# Tuning a minibinder against a bacterial adhesin-like protein

The target is a bacterial surface-adhesin protein E-like domain-containing protein.

Target sequence: MNKILPFLLISAFGINVATAANLVTMKEGGGQKFQIDKDSIEKKGQYDQVKIVVDYKSNQKTKNPKKGIITYNQMETILVLNCKNNSQSHERFTFYLNGNVEDTLANEKGYNFETDDSGMVEFICSKYI

Starting binder: MEELEKLLKELEKIDPKAAKSIKEIIKNKKNMSKKEVIFELIKNVPFVLPFKFLSDDDSLIDFYNRLLDVLYEVLD

All structures and binding outcomes here are computed predictions, and none has been measured experimentally.

## Helix 3 and the loop that follows it

Problem: The binder's E40, in helix 3, lies near the target's E114, another negative side chain. What does the mutation E40I do?

Solution: It is computed to be favorable, and this candidate becomes the parent sequence, the design on which further mutations are made. I40 has no persistent partner on the target, so the gain probably comes from relieving charge repulsion.

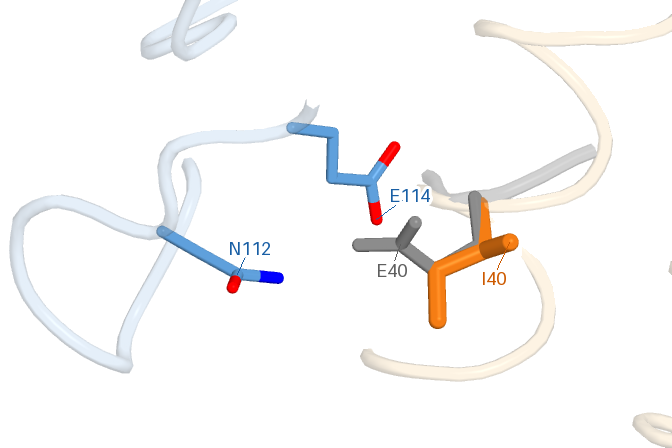
E40I near target N112 and E114, with the old side chain in gray, the new one in orange and target residues in blue. These views use one predicted model apiece and draw its polar contacts as dashes; a bond that most other predictions lack is treated as absent in the text.

Problem: In the loop after helix 3, binder L54 rests against target K27, E28, G29, Q32 and F34. How does its isomer fare in L54I?

Solution: The candidate underperforms badly in silico, so leucine stays. I54 keeps these neighbors except Q32, while binder F47 loses its contact with target H90. Isoleucine branches closer to the backbone, which may disturb how the loop sits.

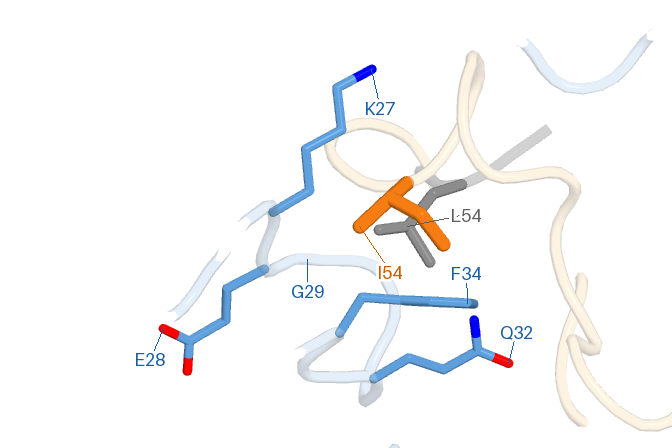
L54I beside target K27, E28, G29, Q32 and F34.

Problem: Binder F47, in helix 3, sits in a largely hydrophobic patch formed by target F34, I52, V54, M75, T77, H90 and M120. What follows from F47I?

Solution: The mutation is predicted to be neutral and is not adopted. I47 still touches target M75, T77 and H90 and adds F93, but leaves the rest of the patch. A smaller hydrophobic group seems able to serve here.

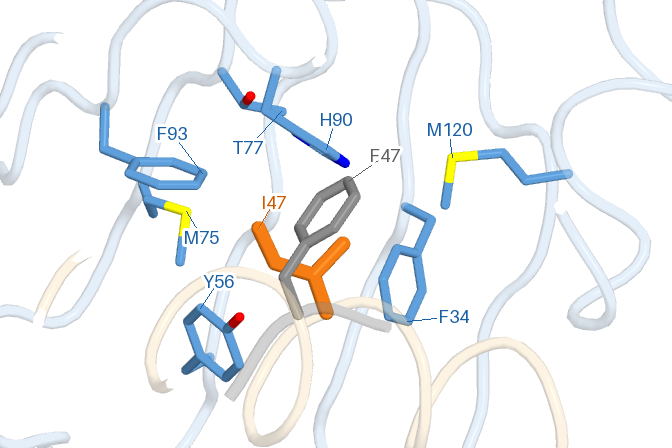
F47I among target F34, M75, T77, H90, F93 and M120.

Problem: Earlier in helix 3, binder I38 leans on target L105. What is the effect of I38T?

Solution: It is predicted to be strongly deleterious, and the parent sequence stands. T38 still reaches L105, so the contacts alone explain little. Threonine is smaller and carries a hydroxyl, which probably makes it a poorer partner for a leucine.

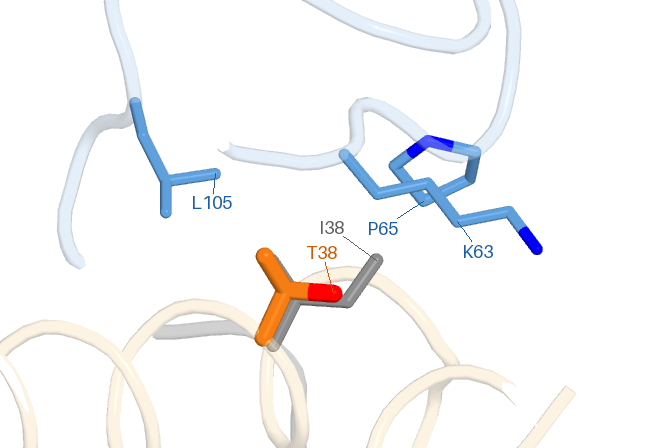
I38T near target K63, P65 and L105.

## Around the target's D117 loop

Problem: Binder V48, in helix 3, only grazes target H90 and S118. How does the candidate V48K compare?

Solution: It outperforms the parent sequence in silico, so V48K is carried forward with E40I. K48 forms a salt bridge with target D117, and binder I42 and P46 now touch target M75. The long, positive side chain likely helps by reaching an acid that valine could not engage.

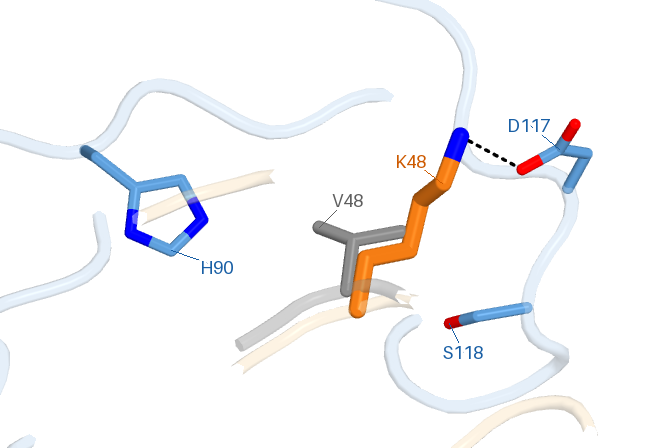
V48K with target H90, D117 and S118.

Problem: One helical turn along, binder K52 lies against target D117 and S118 and forms its own salt bridge with D117. What happens with K52N?

Solution: This candidate is far inferior by the score and is dropped. N52 hydrogen-bonds to the backbone of target S118, but the salt bridge is gone, as is the packing of binder I42 and P46 against target M75. Neutral hydrogen bonds apparently cannot replace the charge pair.

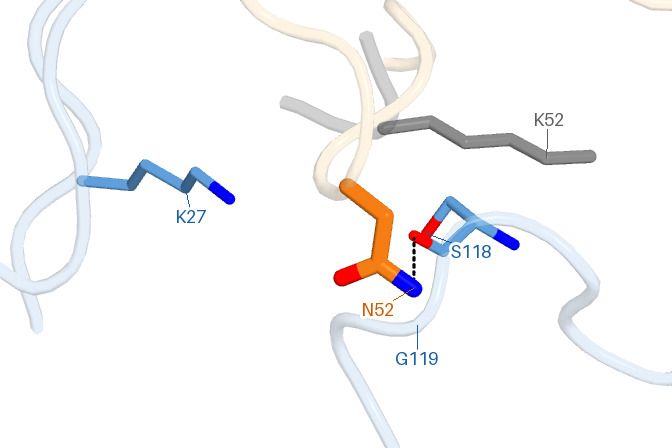
K52N near target K27, S118 and G119, with the old binder laid onto the new pose.

## The early turns of helix 3

Problem: In the parent sequence that carries K48, binder I38 touches target K63 as well as L105. How does I38T fare in this setting?

Solution: It is computed to be unfavorable, though less severely than before, and isoleucine stays. T38 keeps L105 but lets go of K63. Both backgrounds suggest that this site prefers the larger, nonpolar side chain.

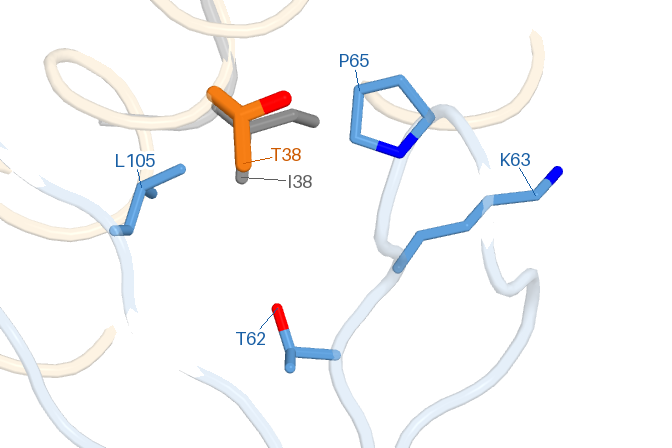
I38T beside target T62, K63, P65 and L105.

Problem: Binder I42 nestles among target T62, M75, F93 and F95. What comes of trimming it to a methyl group with I42A?

Solution: The mutation is predicted to be tolerated, with no clear gain, and is not kept. Of those partners, A42 retains only F93, while binder E36 picks up a contact with target K109. The contacts do not explain why shedding so much packing costs so little.

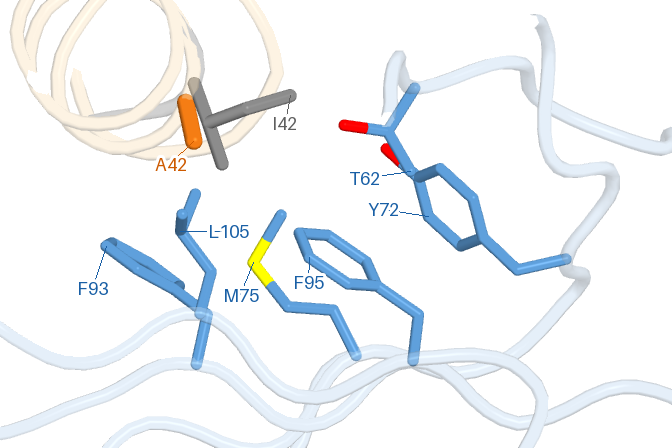
I42A among target T62, M75, F93 and F95.

Problem: Binder E36 makes only glancing contact with target K109 in the parent sequence. Does removing its charge with E36Q matter?

Solution: The candidate is about level by the score, and E36 remains. Q36 brushes K109 just as lightly, which suggests that the charge at this peripheral position contributes little.

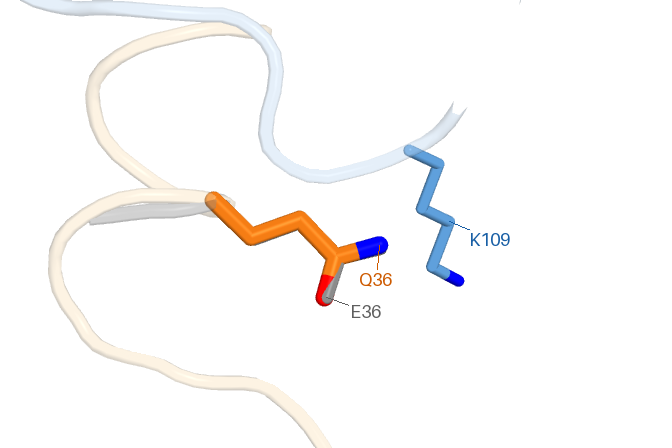
E36Q next to target K109.

Problem: The mutation I42V shortens the binder side chain that meets target T62, M75, F93 and F95 by a single carbon. What is the result?

Solution: It is predicted to be damaging and is discarded. V42 holds F93 and F95 but loses T62 and M75, and binder Y72 comes away from target K61 and I69. Since alanine is tolerated, lost bulk alone is an unlikely cause; the disturbance at binder Y72 may contribute.

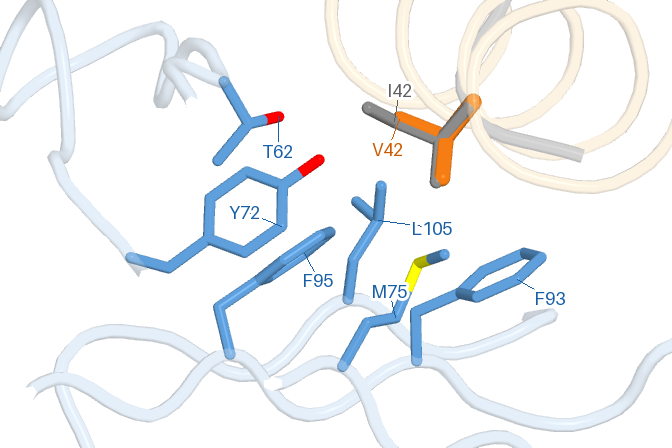
I42V facing target T62, M75, F93 and F95.

## The aromatic flanks and helix 4

Problem: Late in helix 3, binder F51 lies against target K27, F34, S118 and M120, and its backbone hydrogen-bonds to K27. What does F51D do?

Solution: The mutation is computed to be highly unfavorable, so phenylalanine is retained. The binder shifts its pose, and D51 merely skims target D117 and S118. The likely reason is that aspartate gives up the ring's hydrophobic packing while bringing a negative charge toward an acidic loop.

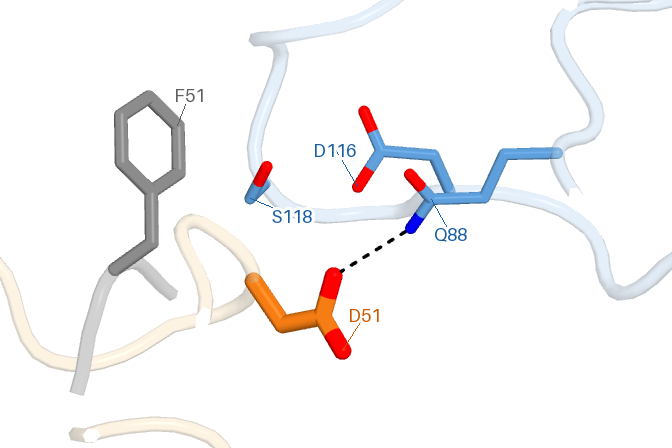
F51D near target Q88, D116 and S118, with the old binder overlaid on the new pose.

Problem: In helix 4, binder Y72 contacts target K61, T62, K63 and I69 and hydrogen-bonds to the K61 backbone. How does Y72R perform?

Solution: It underperforms by a wide margin in silico and is set aside. R72 hydrogen-bonds to the target's K63 backbone but lacks the ring's packing, and binder K34 and K35 lose touch with target P65. A flexible, positive side chain probably suits this lysine-bearing stretch less well than a flat, neutral one.

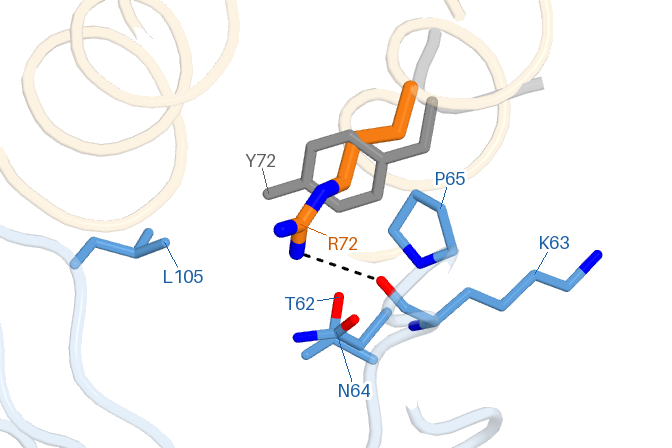
Y72R near target T62, K63, N64 and P65, with the old binder superimposed on the new pose.

Problem: A turn earlier in helix 4, binder L68 has only marginal contact with target K61. What should we expect from L68I?

Solution: The candidate is inferior by the score, and L68 is kept. I68 makes no lasting target contact, and nothing else at the interface accounts for the drop. One possibility is that isoleucine, branched at its beta carbon, fits the binder's own helix less well.

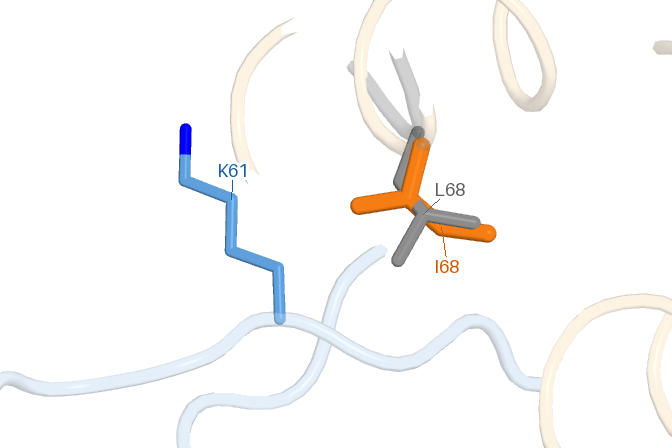
L68I beside target K61.

## Along the binding face of helix 3

Problem: Binder K35 lies across target P65 and L105. What changes with K35R, which preserves the positive charge?

Solution: The mutation is predicted to be neutral, leaving the parent sequence as it is. R35 keeps both partners, forms a salt bridge with target D103 and hydrogen-bonds to the target's T104 backbone. However, binder E36 now sits near target E108, and that repulsion may offset the new bonds.

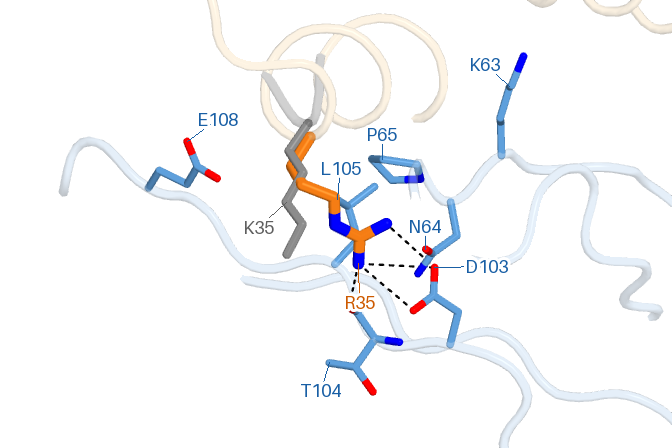
K35R with target P65, D103, T104, L105 and E108.

Problem: I42L keeps the size of the binder side chain touching target T62, M75, F93 and F95, but moves its branch point. How does this candidate do?

Solution: It is predicted to be severely damaging and is rejected. Like valine, L42 retains F93 and F95 while losing T62 and M75, and binder P46 also parts from target M75. Shape may matter more than volume here, though the contacts do not show why alanine escapes a penalty.

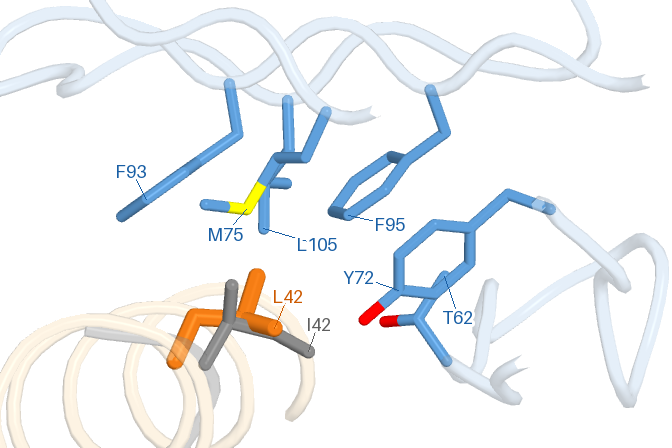
I42L amid target T62, M75, F93 and F95.

Problem: Binder P50 sits against target Q32 and F34. What is the consequence of replacing this helical proline through P50N?

Solution: The candidate performs about the same in silico and is not taken up. N50 keeps both contacts and adds a hydrogen bond to Q32, while binder I42 and P46 lose target M75. The polar gain and the packing loss may roughly cancel.

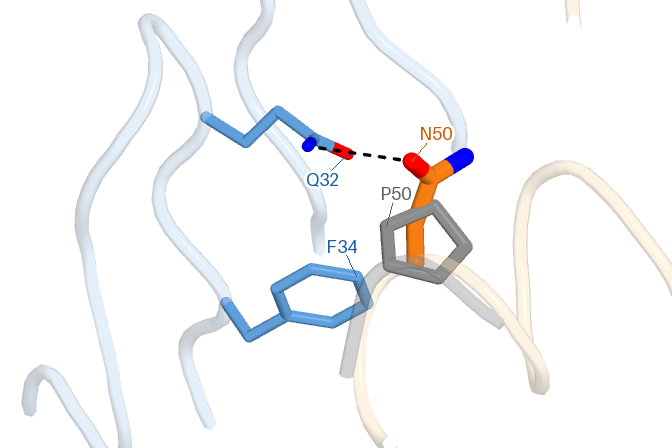
P50N against target Q32 and F34.

## The interface as a whole

The best design carries E40I and V48K. It outperforms the starting binder in silico, and its interface is predicted with confidence.

Final binder: MEELEKLLKELEKIDPKAAKSIKEIIKNKKNMSKKEVIFILIKNVPFKLPFKFLSDDDSLIDFYNRLLDVLYEVLD

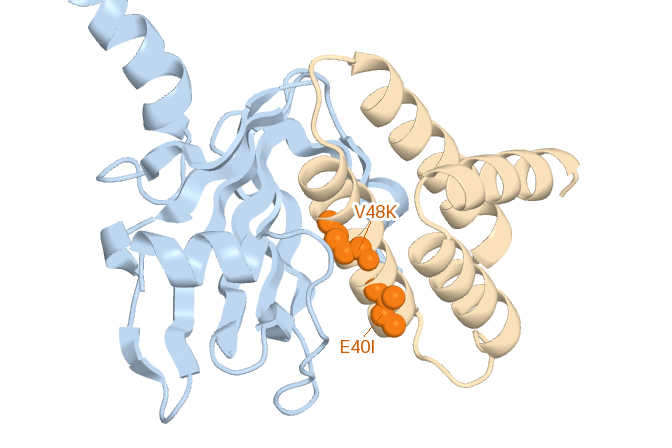
The final complex, with the target in pale blue, the binder in pale orange and the side chains changed by E40I and V48K as orange spheres.

The predictions favor a binder whose helix 3 complements the target's acidic E114 and D117. That means an uncharged residue such as isoleucine at binder position 40, and lysines at 48 and 52 to pair with target D117. Binder K43 pairs with target E114 in the model, although no candidate tests it.

For packing, they favor the binder's aromatic F51 against target F34 and M120, its Y72 along target K61 to K63, its nonpolar I38 on target L105, and its L54 beside target K27 to G29. Binder F39, also untested, lies over target H90, F93 and L105. In the central hydrophobic patch, binder position 47 accepts phenylalanine or isoleucine, and position 42 accepts isoleucine or alanine. The substitutions tried at binder positions 35, 36 and 50 make little predicted difference.

The predictions argue against acids at binder positions 40 and 51, threonine at 38, asparagine at 52 and arginine at 72. They also call for care with swaps that look conservative: L54I, L68I, I42V and I42L all preserve hydrophobic character, yet each is computed to be unfavorable.